Stepwise Mutation of an Antibody Fv Directed at a Mycobacterial Helix-Turn-Helix Protein

The target is a helix-turn-helix domain-containing protein from Mycobacteriaceae, possibly one domain of a longer protein: MTERHGCNSPDDSDLLTVQEAATTLRVTDRTVQRYIQQGHLKGVRLPGGRLLRVRRADVEALAKAVAL

The first template is an antibody Fv, numbered sequentially along each chain: VH: QVQLVQSGAEVKKPGASVKVSCKASGYDVDVSYFSWVRQAPGQGIEWMGWIFFASGKSNYAQKVQGRVTMTTDRSTSTAYMDLRSLRSDDTAVYYCARTTLHPLRDGNLSHSIDVWGQGTTVTVSS VL: DVVMTQSPLSLPVTLGQPASISCRSSQSLVYSDGNTFLNWFQQRPGQSPRRLIYKVSNRSSGVPDRFSGSGSGTDFTLKISRVEAEDVGFYYCMQNLQVHLTFGGGTKVEIK

Co-folded model of the target and the binder:
């Protein structure tokens, strides 16, 4: 279990997994990956990892954009 | 009311660059895409690409890929289009336009252009 | 990319008479959910374009009901039931089925 550093730093809580983004947007994981490919979301890779993340703020902005 | 106000006309020499601004007002720009299009004298409309304000992520038309950069500035609610290595056939009126998304049943998104800026004339001549 | 072809290129009309503009796409604009992604834009002389019609036949807010759109698949029509002087200008179809948006070449409407 990896400890989080910076107890007042929201860095990891500012990033979502593809699955978390999919839940927020009410789409599939594959659709979130397509959104990254198409430029609707910016993919962020964690240091040293293959793990793909997106910024929570960006996902929330996209959710608002599609609701309009 | 939604408004897009663009920067003024530019006269450039071949090989130079131009950066056109598009200031948005009357709505939340963070939920907006901006498309850039151009219209050469006496010609139709050519789409150049779009940028999502929130993420800064863009998608460019193949014809201008490698020569265009689209950016945003949240503090001023402004989108920018920078076109480099200008040629005489880049002479056109350049428009920014608000692009909205519509979700489809399978989760894909369609784009809709609804509000246009007033246009910026860029003239490239020696 | 989807190629959009308009006809005619120039359309002289008499005030008060109907006008009709055709647009053809190189592939179907019907999405798997049954929606069709075809739009019409108007550009008056010296002005920026404005959207008239989206999804084939839906008028944008503030667009007079003399403008109507129809069509399916790859063939689309914009009609003006009674042309007014303010309708002079260029008209463009646009597809938004694909990420790379494409426009028709335009139709110039002018008064005879």
């Amino acid at each position: 279990m990896t400890e989080r550093h910076g107890c007042n730093s929201p860095d990891d809580s500012d990033l979502l997994t593809v699955q978390e983004a999919a839940t927020t947007l009410r789409v599939t994981d594959r659709t979130v990956q397509r959104y990254i490919q198409q430029g609707h979301l910016k993919g962020v890779r964690l240091p040293g990892g293959r793990l793909l993340r997106v910024r929570r703020a960006d996902v929330e902005a996209l959710a608002k954009a599609v609701a309009l | 009311q939604v408004q897009l106000v663009q920067s003024g006309a530019e006269v450039k020499k071949p090989g130079a660059s131009v950066k056109v601004s598009c200031k948005a007002s009357g709505y939340d720009v963070d939920v907006s895409y901006f498309s850039w299009v151009r219209q050469a004298p006496g010609q139709g409309i050519e789409w150049m690409g779009w940028i999502f304000f929130a993420s800064g992520k863009s998608n460019y038309a193949q014809k201008v890929q490698g020569r265009v950069t689209m950016t945003t500035d949240r503090s001023t609610s402004t989108a920018y289009m920078d076109l480099r290595s200008l040629r005489s056939d880049d002479t056109a009126v350049y428009y920014c336009a608000r692009t909205t998304l519509h979700p489809l049943r399978d989760g894909n998104l369609s784009h809709s252009i609804d509000v246009w800026g007033q246009g910026t004339t860029v003239t490239v001549s020696s | 990319d989807v190629v959009m072809t308009q006809s005619p290129l120039s359309l002289p009309v008499t005030l008060g008479q109907p006008a009709s503009i055709s647009c053809r796409s190189s592939q179907s604009l019907v999405y798997s959910d049954g929606n069709t992604f075809l739009n019409w834009f108007q550009q008056r002389p010296g002005q920026s374009p404005r959207r008239l019609i989206y999804k084939v036949s839906n008028r944008s807010s503030g667009v007079p009901d003399r403008f109507s759109g129809s069509g399916s698949g790859t063939d689309f029509t914009l009609k003006i039931s009674r042309v007014e002087a303010e309708d002079v200008g260029f008209y463009y179809c646009m597809q938004n089925l694909q990420v790379h948006l494409t426009f028709g070449g335009g139709t110039k409407v002018e008064i005879k």

Both the complexes and the binding outcomes described here are computed from models of target and binder; none has been measured.

The first mutant carries heavy p.Trp50Gln + p.Gly107Val. In the template, heavy Trp50, in CDR-H2, lies against target Gln38, Gly39 and His40, while heavy Gly107, in CDR-H3, makes a hydrogen bond through its backbone to target Tyr35. Engineered into the template, the two mutations are predicted to loosen binding to the target, so neither is kept. The model does not place the new side chains reliably. The loss of a large aromatic surface at position 50 is a plausible contributor, but the pair does not separate the two effects.

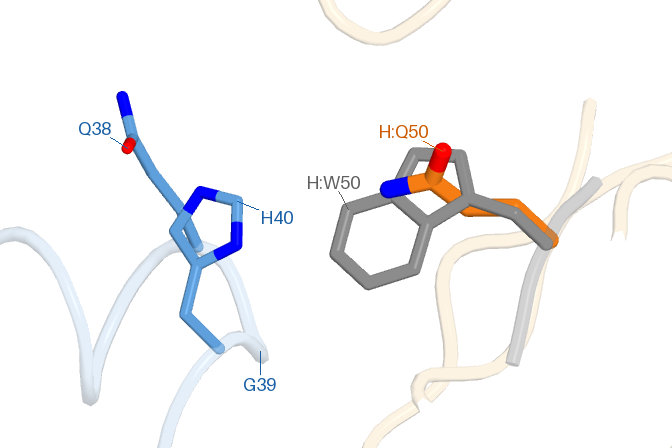
Close-up of heavy p.Trp50Gln laid onto the earlier design's pose, with the old side chain in gray, the new one in orange and target Gln38, Gly39 and His40 in blue. These views use one predicted model apiece and draw its polar contacts as dashes; a bond that most other predictions lack is treated as absent in the text.

The second mutant combines heavy p.Leu101Arg + p.Leu109Phe, both in CDR-H3. Leu101 packs against target Val66, and Leu109 against target Tyr35, His40 and Val66. The consequence for complex formation with the target is a predicted loss, and the template stands. No dependable contacts can be read for either new residue. A charged arginine is probably a poor replacement for leucine beside the nonpolar Val66, although the share owed to phenylalanine remains unknown.

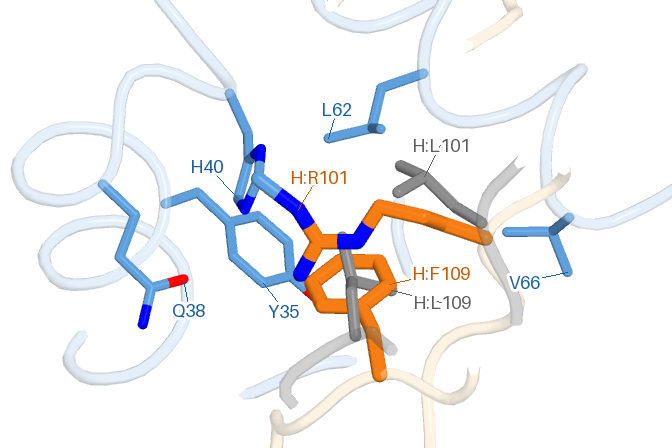
Close-up of heavy p.Leu109Phe and p.Leu101Arg, with target Tyr35, His40, Leu62 and Val66 among the residues drawn.

The next mutant carries heavy p.Trp50Leu + p.Ser55Arg, both in CDR-H2. Trp50 rests on target Gln38, Gly39 and His40; Ser55 makes only slight contact with target Gly39, His40, Lys42 and Asp58. Binding of the target after this double mutation is predicted to deteriorate, and the template is unchanged. The modelled positions of both new side chains are too uncertain to interpret. Leucine is nonpolar but smaller than tryptophan and not aromatic, which may matter here.

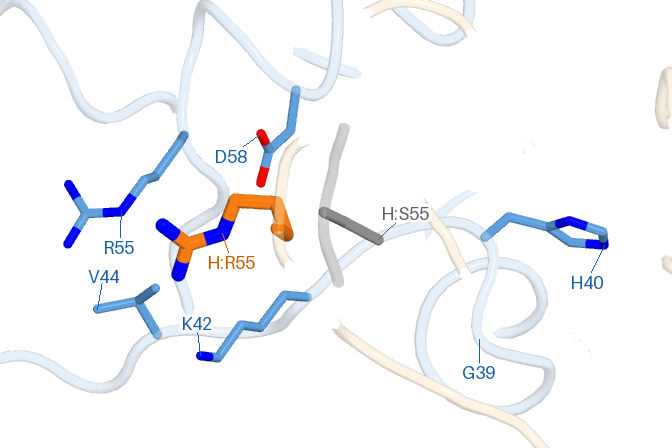
Close-up of heavy p.Ser55Arg laid onto the earlier design's pose, with target Gly39, His40, Lys42 and Asp58 among the residues drawn.

The fourth mutant joins heavy p.Tyr33Gln in CDR-H1 + p.Phe52His in CDR-H2. Tyr33 both hydrogen-bonds to and packs against target His40, and Phe52 packs against target Ala61 and Leu62. If the two mutations are applied to the binder, binding is expected to stay about flat, and the template is retained. The pose is again too uncertain to show what the new residues touch. Whether both changes are tolerated, or one offsets the other, cannot be decided from the pair.

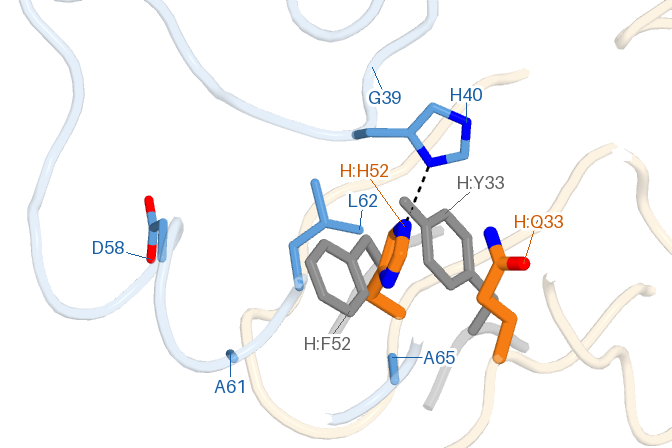
Close-up of heavy p.Phe52His and p.Tyr33Gln, with target His40, Ala61, Leu62 and Ala65 among the residues drawn.

The fifth mutant carries heavy p.Phe52Asn alone, replacing the same CDR-H2 phenylalanine and its packing on target Ala61 and Leu62. Engineered into the template, the mutation is predicted to tighten binding to the target, and Asn52 enters the template. The new residue only grazes target Ala61, Leu62 and Ala65, so its own contacts do not explain the gain. Elsewhere, heavy Tyr33 now packs on target Ala65, and heavy Lys57 exchanges Gly39 for His40 and forms a salt bridge with target Asp58. That pairing of opposite charges may contribute.

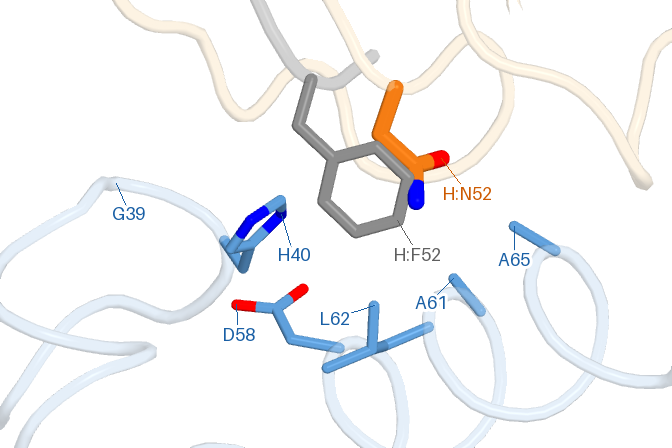
Close-up of heavy p.Phe52Asn, with target His40, Asp58, Ala61, Leu62 and Ala65 among the residues drawn.

The sixth mutant adds heavy p.Ala54Tyr + p.Lys57Gly, again in CDR-H2. In the Asn52 template, Ala54 scarcely meets target Ala61, whereas Lys57 packs on target His40, Lys42 and Asp58 and holds the salt bridge with Asp58. The consequence for complex formation with the target is a predicted gain, and both mutations are carried forward. Tyr54 packs on target Ala57, Asp58 and Ala61, while Gly57 keeps only slight contact with Gly39 and Lys42. Heavy Asn52 now hydrogen-bonds to the backbone of target His40. The larger aromatic surface of Tyr54 may outweigh the lost salt bridge, though the two mutations are not tested apart.

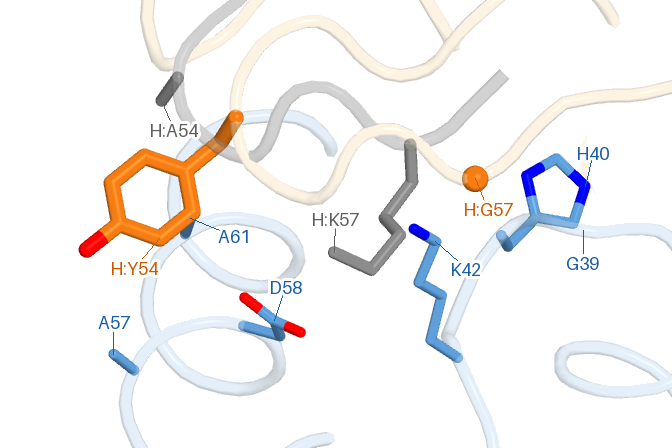
Close-up of heavy p.Lys57Gly and p.Ala54Tyr, with target His40, Lys42, Ala57, Asp58 and Ala61 among the residues drawn.

In the seventh mutant, heavy p.Asn52Leu + p.Gly107Pro are placed in the new template. Asn52 supplies the hydrogen bond to the backbone of target His40, and Gly107 the backbone hydrogen bond to target Tyr35. Binding of the target by this mutant is predicted to deteriorate severely, and the template is kept. Leu52 only brushes target His40, and Pro107 packs on target Arg34 without the bond to Tyr35. Heavy Asn108 also loses its hydrogen bond to Arg34. Leucine cannot replace the side-chain hydrogen bond of asparagine, which probably accounts for part of the loss; the share of proline is not isolated.

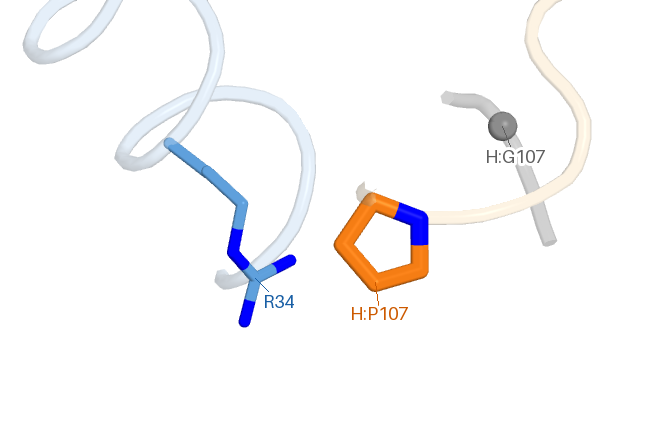
Close-up of heavy p.Gly107Pro with the old binder laid onto the new pose, showing target Arg34.

The eighth mutant pairs heavy p.Ser55Arg in CDR-H2 + p.Asp106Glu in CDR-H3. Ser55 packs on target Asp58, and Asp106 forms a backbone hydrogen bond to target Arg34. If both mutations are applied to the binder, binding is expected to go down, and the template remains as it was. Arg55 forms salt bridges with target Asp12 and Asp58, yet these attractions evidently do not compensate in the prediction. Glu106 only skims target Thr31 and Arg34, and heavy Trp50 loses its packing on Gln38 and Gly39. The contacts alone do not settle which change is responsible.

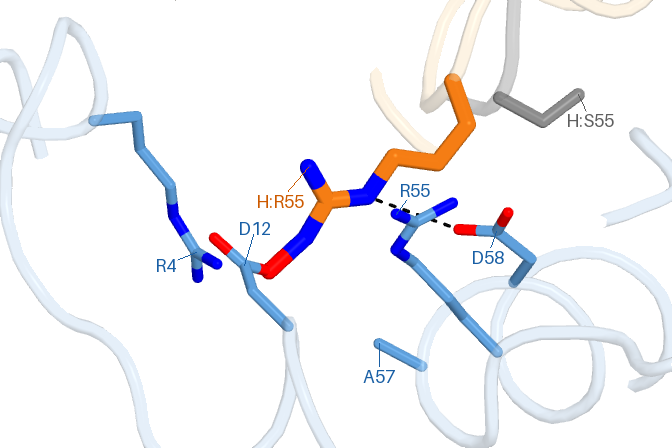
Close-up of heavy p.Ser55Arg with the old binder laid onto the new pose, with target Asp12, Ala57 and Asp58 among the residues drawn.

The ninth mutant carries only heavy p.Trp50Ser, at the CDR-H2 tryptophan that lies on target Gln38, Gly39 and His40. Engineered into the template, the mutation is predicted to loosen binding to the target by a large margin, and it is not kept. Ser50 has no lasting contact with the target; new packing of heavy Asn108 on target Arg34 does not make up for this. Serine is probably too small to fill the place of tryptophan.

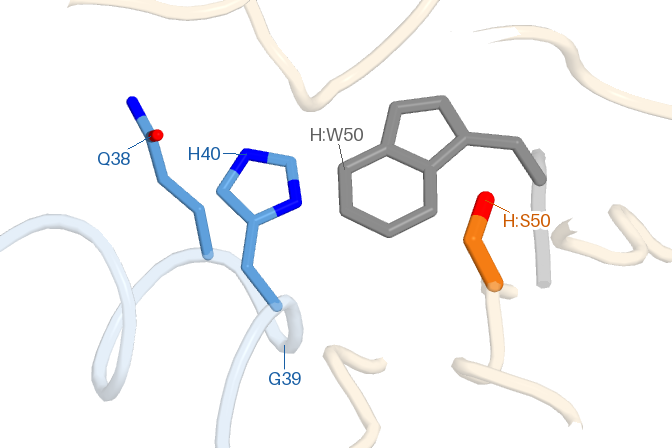
Close-up of heavy p.Trp50Ser, with target Gln38, Gly39 and His40 drawn.

The tenth mutant carries heavy p.Asn59Ser in CDR-H2 + p.Gly107Tyr in CDR-H3. The side chain of Asn59 hydrogen-bonds to the backbone of target Gln38, and Gly107 offers its backbone hydrogen bond to target Tyr35. The consequence for complex formation with the target is a predicted loss, and the template is unaltered. Tyr107 preserves the backbone bond and adds packing on target Val27, whereas Ser59 merely approaches Gln38. The shorter serine side chain may therefore explain some of the loss, but a cost from the bulky tyrosine cannot be excluded.

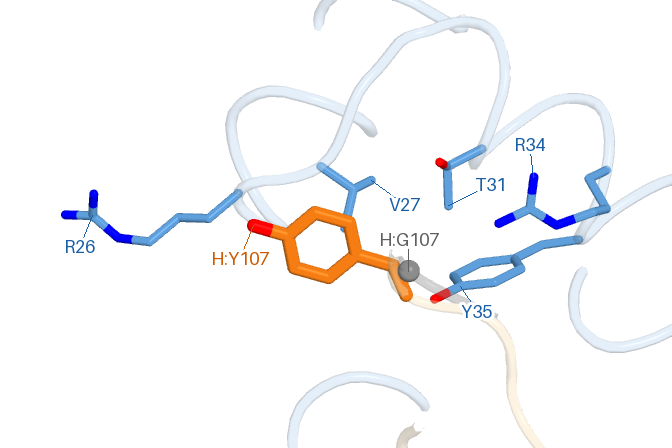
Close-up of heavy p.Gly107Tyr, with target Val27, Thr31, Arg34 and Tyr35 among the residues drawn.

The eleventh mutant combines heavy p.Gly57Tyr + p.Asn59Ser in CDR-H2. Gly57 has slight contact with target Gly39 and Lys42; Asn59 bonds to the backbone of Gln38. Binding of the target after these mutations is predicted to deteriorate, and the template is retained. Tyr57 packs on target Leu41, Lys42 and Asp58 and hydrogen-bonds to Asp58, but Ser59 again loses the bond to Gln38. Heavy Asn52 also gives up its bond to His40, and heavy Tyr54 its packing on Asp58. The new tyrosine's contacts probably come at the expense of these neighbours.

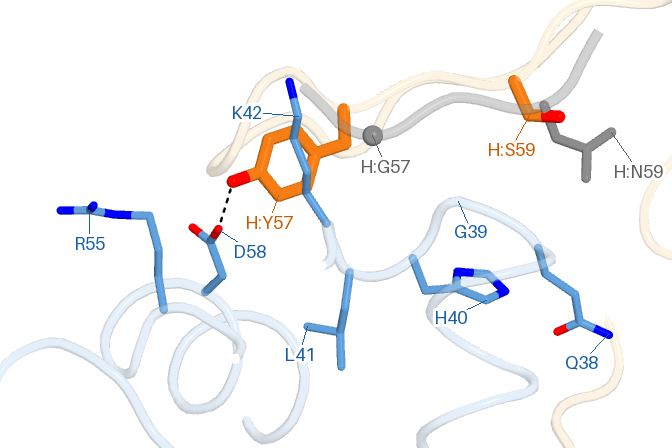
Close-up of heavy p.Gly57Tyr and p.Asn59Ser, with target Gln38, Gly39, Leu41, Lys42 and Asp58 among the residues drawn.

The twelfth mutant has the single mutation heavy p.Asp106Glu in CDR-H3, where Asp106 bonds through its backbone to target Arg34. If the mutation is applied to the binder, binding is expected to stay approximately flat, and the template keeps aspartate. Glu106 retains the backbone bond, and the negative charge is conserved, which probably makes the change mild. Heavy Trp50 nevertheless loses the same packing as in the eighth mutant. Since glutamate costs little alone, the earlier predicted loss points to Arg55, or to its combination with Glu106.

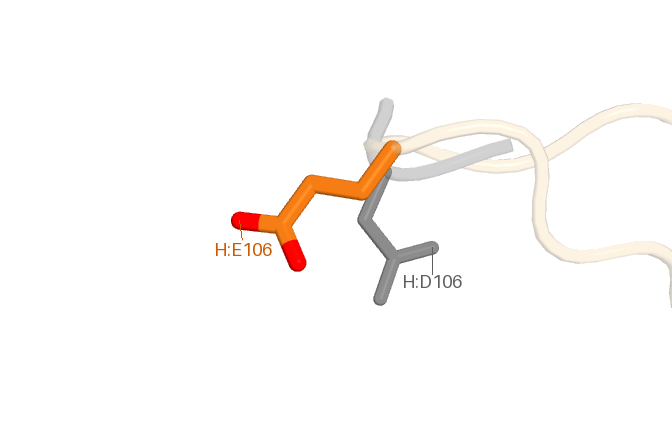
Close-up of heavy p.Asp106Glu, with no target residue near enough to be drawn.

The thirteenth mutant carries heavy p.Asn52Lys + p.Gly57Ala in CDR-H2. Asn52 bonds to the backbone of target His40, and Gly57 lightly touches Gly39 and Lys42. Engineered into the template, the pair is predicted to loosen binding to the target severely, and it is discarded. Lys52 keeps the bond to His40, adds a salt bridge with Asp58 and packs on Ala61 and Leu62; Ala57 packs on Gly39, Leu41 and Lys42. These richer contacts do not explain the loss, and the pair leaves its source open.

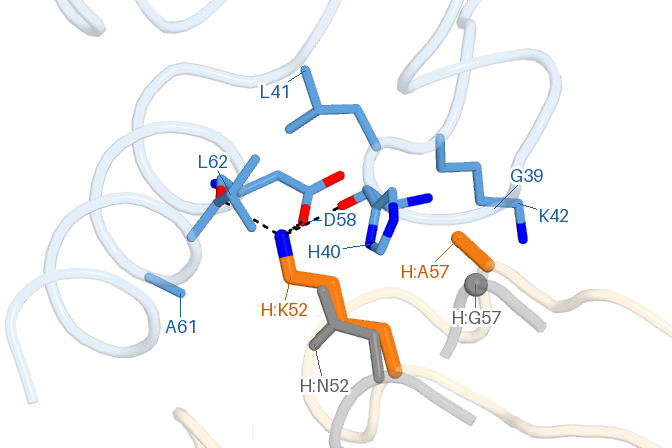
Close-up of heavy p.Asn52Lys and p.Gly57Ala, with target Gly39, His40, Lys42, Asp58 and Leu62 among the residues drawn.

The fourteenth mutant contains heavy p.Tyr33Ala in CDR-H1, at the tyrosine that hydrogen-bonds to and packs on target His40. The consequence for complex formation with the target is a predicted loss, and tyrosine stays in the template. Ala33 keeps no steady contact with the target. Alanine has neither the polar group nor the aromatic ring of tyrosine, which is the likely reason.

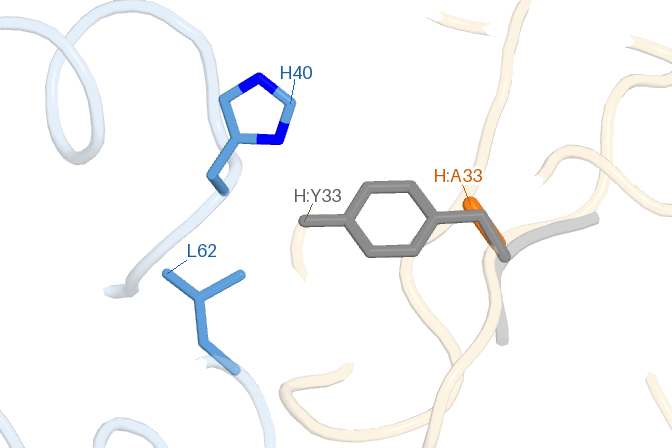
Close-up of heavy p.Tyr33Ala, with target His40 and Leu62 drawn.

The fifteenth mutant carries heavy p.Leu109Arg in CDR-H3, where Leu109 packs on target Tyr35, His40 and Val66. Binding of the target by this mutant is predicted to deteriorate greatly, and the template is unchanged. Arg109 hydrogen-bonds to Tyr35 and packs on Tyr35, His40 and Leu62, but no longer on Val66. A charged side chain is presumably ill suited to this partly nonpolar site, even with a new hydrogen bond.

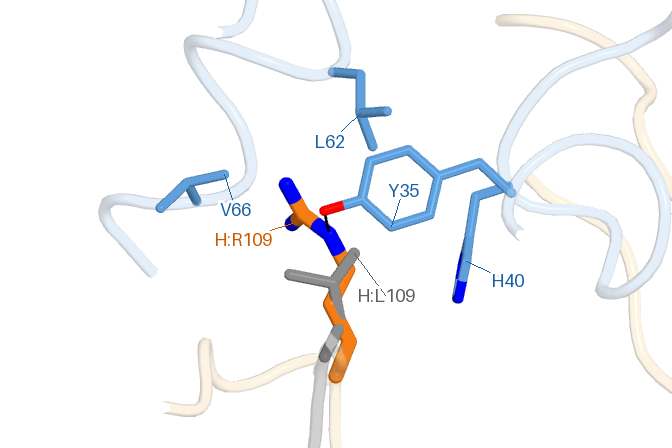
Close-up of heavy p.Leu109Arg, with target Tyr35, His40, Leu62 and Val66 drawn.

The sixteenth mutant replaces the same leucine by heavy p.Leu109Ile, again at the packing site on target Tyr35, His40 and Val66. If the mutation is applied to the binder, binding is expected to stay nearly flat, and leucine is retained in the template. Ile109 reaches the same three target residues. The two side chains are similar in size and both nonpolar, which probably explains the small effect.

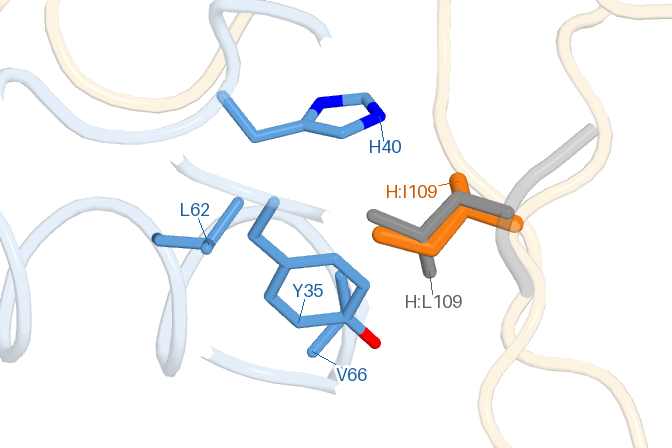
Close-up of heavy p.Leu109Ile, with target Tyr35, His40, Leu62 and Val66 drawn.

The seventeenth mutant joins heavy p.Tyr54Thr in CDR-H2 + p.Leu101His in CDR-H3. Tyr54 packs on target Ala57, Asp58 and Ala61, and Leu101 on target Val66. Engineered into the template, the two mutations are predicted to loosen binding to the target, and neither is kept. Thr54 has only marginal contact with Asp58 and Ala61, while His101 packs on His40 instead of Val66. The loss of aromatic surface at 54 and of nonpolar packing at 101 may both contribute, in unknown proportion.

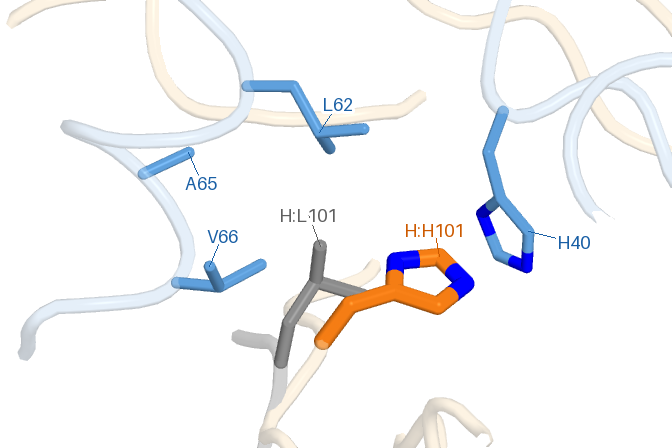
Close-up of heavy p.Leu101His, with target His40, Leu62, Ala65 and Val66 drawn.

The eighteenth mutant carries heavy p.His102Glu + p.Pro103Met in CDR-H3. His102 has no steady contact with the target, and Pro103 only slightly touches target Val66. The consequence for complex formation with the target is a predicted gain, and both mutations enter the template. Glu102 still touches nothing on the target, whereas Met103 packs on Val27 and Val66. The nonpolar methionine offers a likely reason, although an indirect effect of Glu102 is not ruled out. Some packing is lost elsewhere, from heavy Trp50 on Gln38 and heavy Leu109 on Val66.

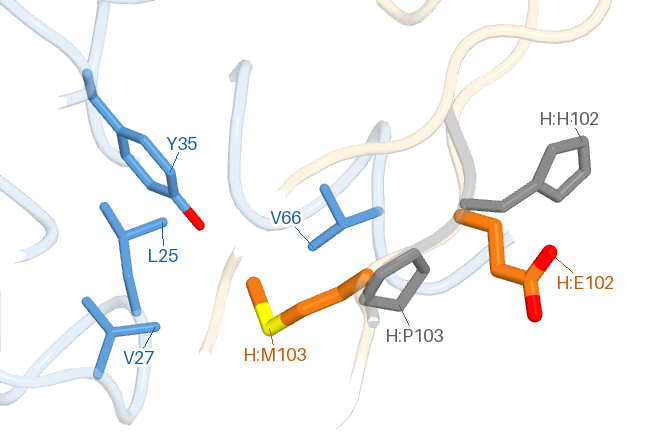
Close-up of heavy p.Pro103Met and p.His102Glu, with target Leu25, Val27, Tyr35 and Val66 drawn.

The overall best design therefore carries heavy p.Phe52Asn + p.Ala54Tyr + p.Lys57Gly + p.His102Glu + p.Pro103Met. Its predicted binding is far better than that of the starting antibody, with moderate confidence in the modelled interface: VH: QVQLVQSGAEVKKPGASVKVSCKASGYDVDVSYFSWVRQAPGQGIEWMGWINFYSGGSNYAQKVQGRVTMTTDRSTSTAYMDLRSLRSDDTAVYYCARTTLEMLRDGNLSHSIDVWGQGTTVTVSS VL: DVVMTQSPLSLPVTLGQPASISCRSSQSLVYSDGNTFLNWFQQRPGQSPRRLIYKVSNRSSGVPDRFSGSGSGTDFTLKISRVEAEDVGFYYCMQNLQVHLTFGGGTKVEIK

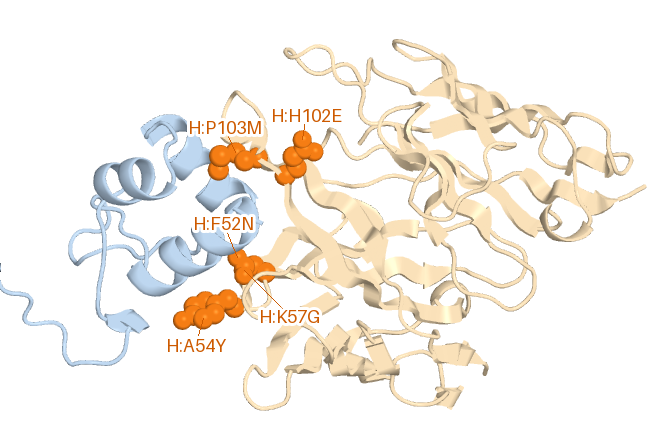
The whole final complex, with the target in pale blue, the binder in pale orange and the side chains that differ from the start as orange spheres.

Taken together, the predictions favor a binder that meets this target mainly through its heavy chain; in the final model, the light chain contributes only packing of Val99 on target Gln38. Around target His40, they favor a large aromatic residue at heavy 50, where glutamine, leucine and serine all accompany losses and serine alone causes a large one. Tyrosine at heavy 33 is favored over alanine, although glutamine appears in a pair that is nearly neutral. At heavy 52, asparagine is the best residue tried; leucine and lysine each occur in a strongly unfavorable pair.

Along target Ala57, Asp58 and Ala61, tyrosine at heavy 54 is favored, with the reservation that it is always changed together with another residue. Glycine at 57 belongs to an improved pair, and tyrosine or alanine there to weakened ones. Asparagine at 59 seems worth keeping for its bond to target Gln38, but serine is never tested alone. Arginine at 55 is best avoided despite its salt bridges with the target's acidic residues.

Near target Val27 and Val66, CDR-H3 calls for nonpolar side chains: leucine at 101, methionine at 103, and leucine or isoleucine at 109, where arginine is strongly disfavored. Glycine at 107 is the prudent choice, since valine, proline and tyrosine all appear in weakened pairs, while aspartate and glutamate at 106 are nearly equivalent. A broader caution also follows: new salt bridges, hydrogen bonds or packing do not by themselves predict a better binder, as the arginine and lysine mutants show.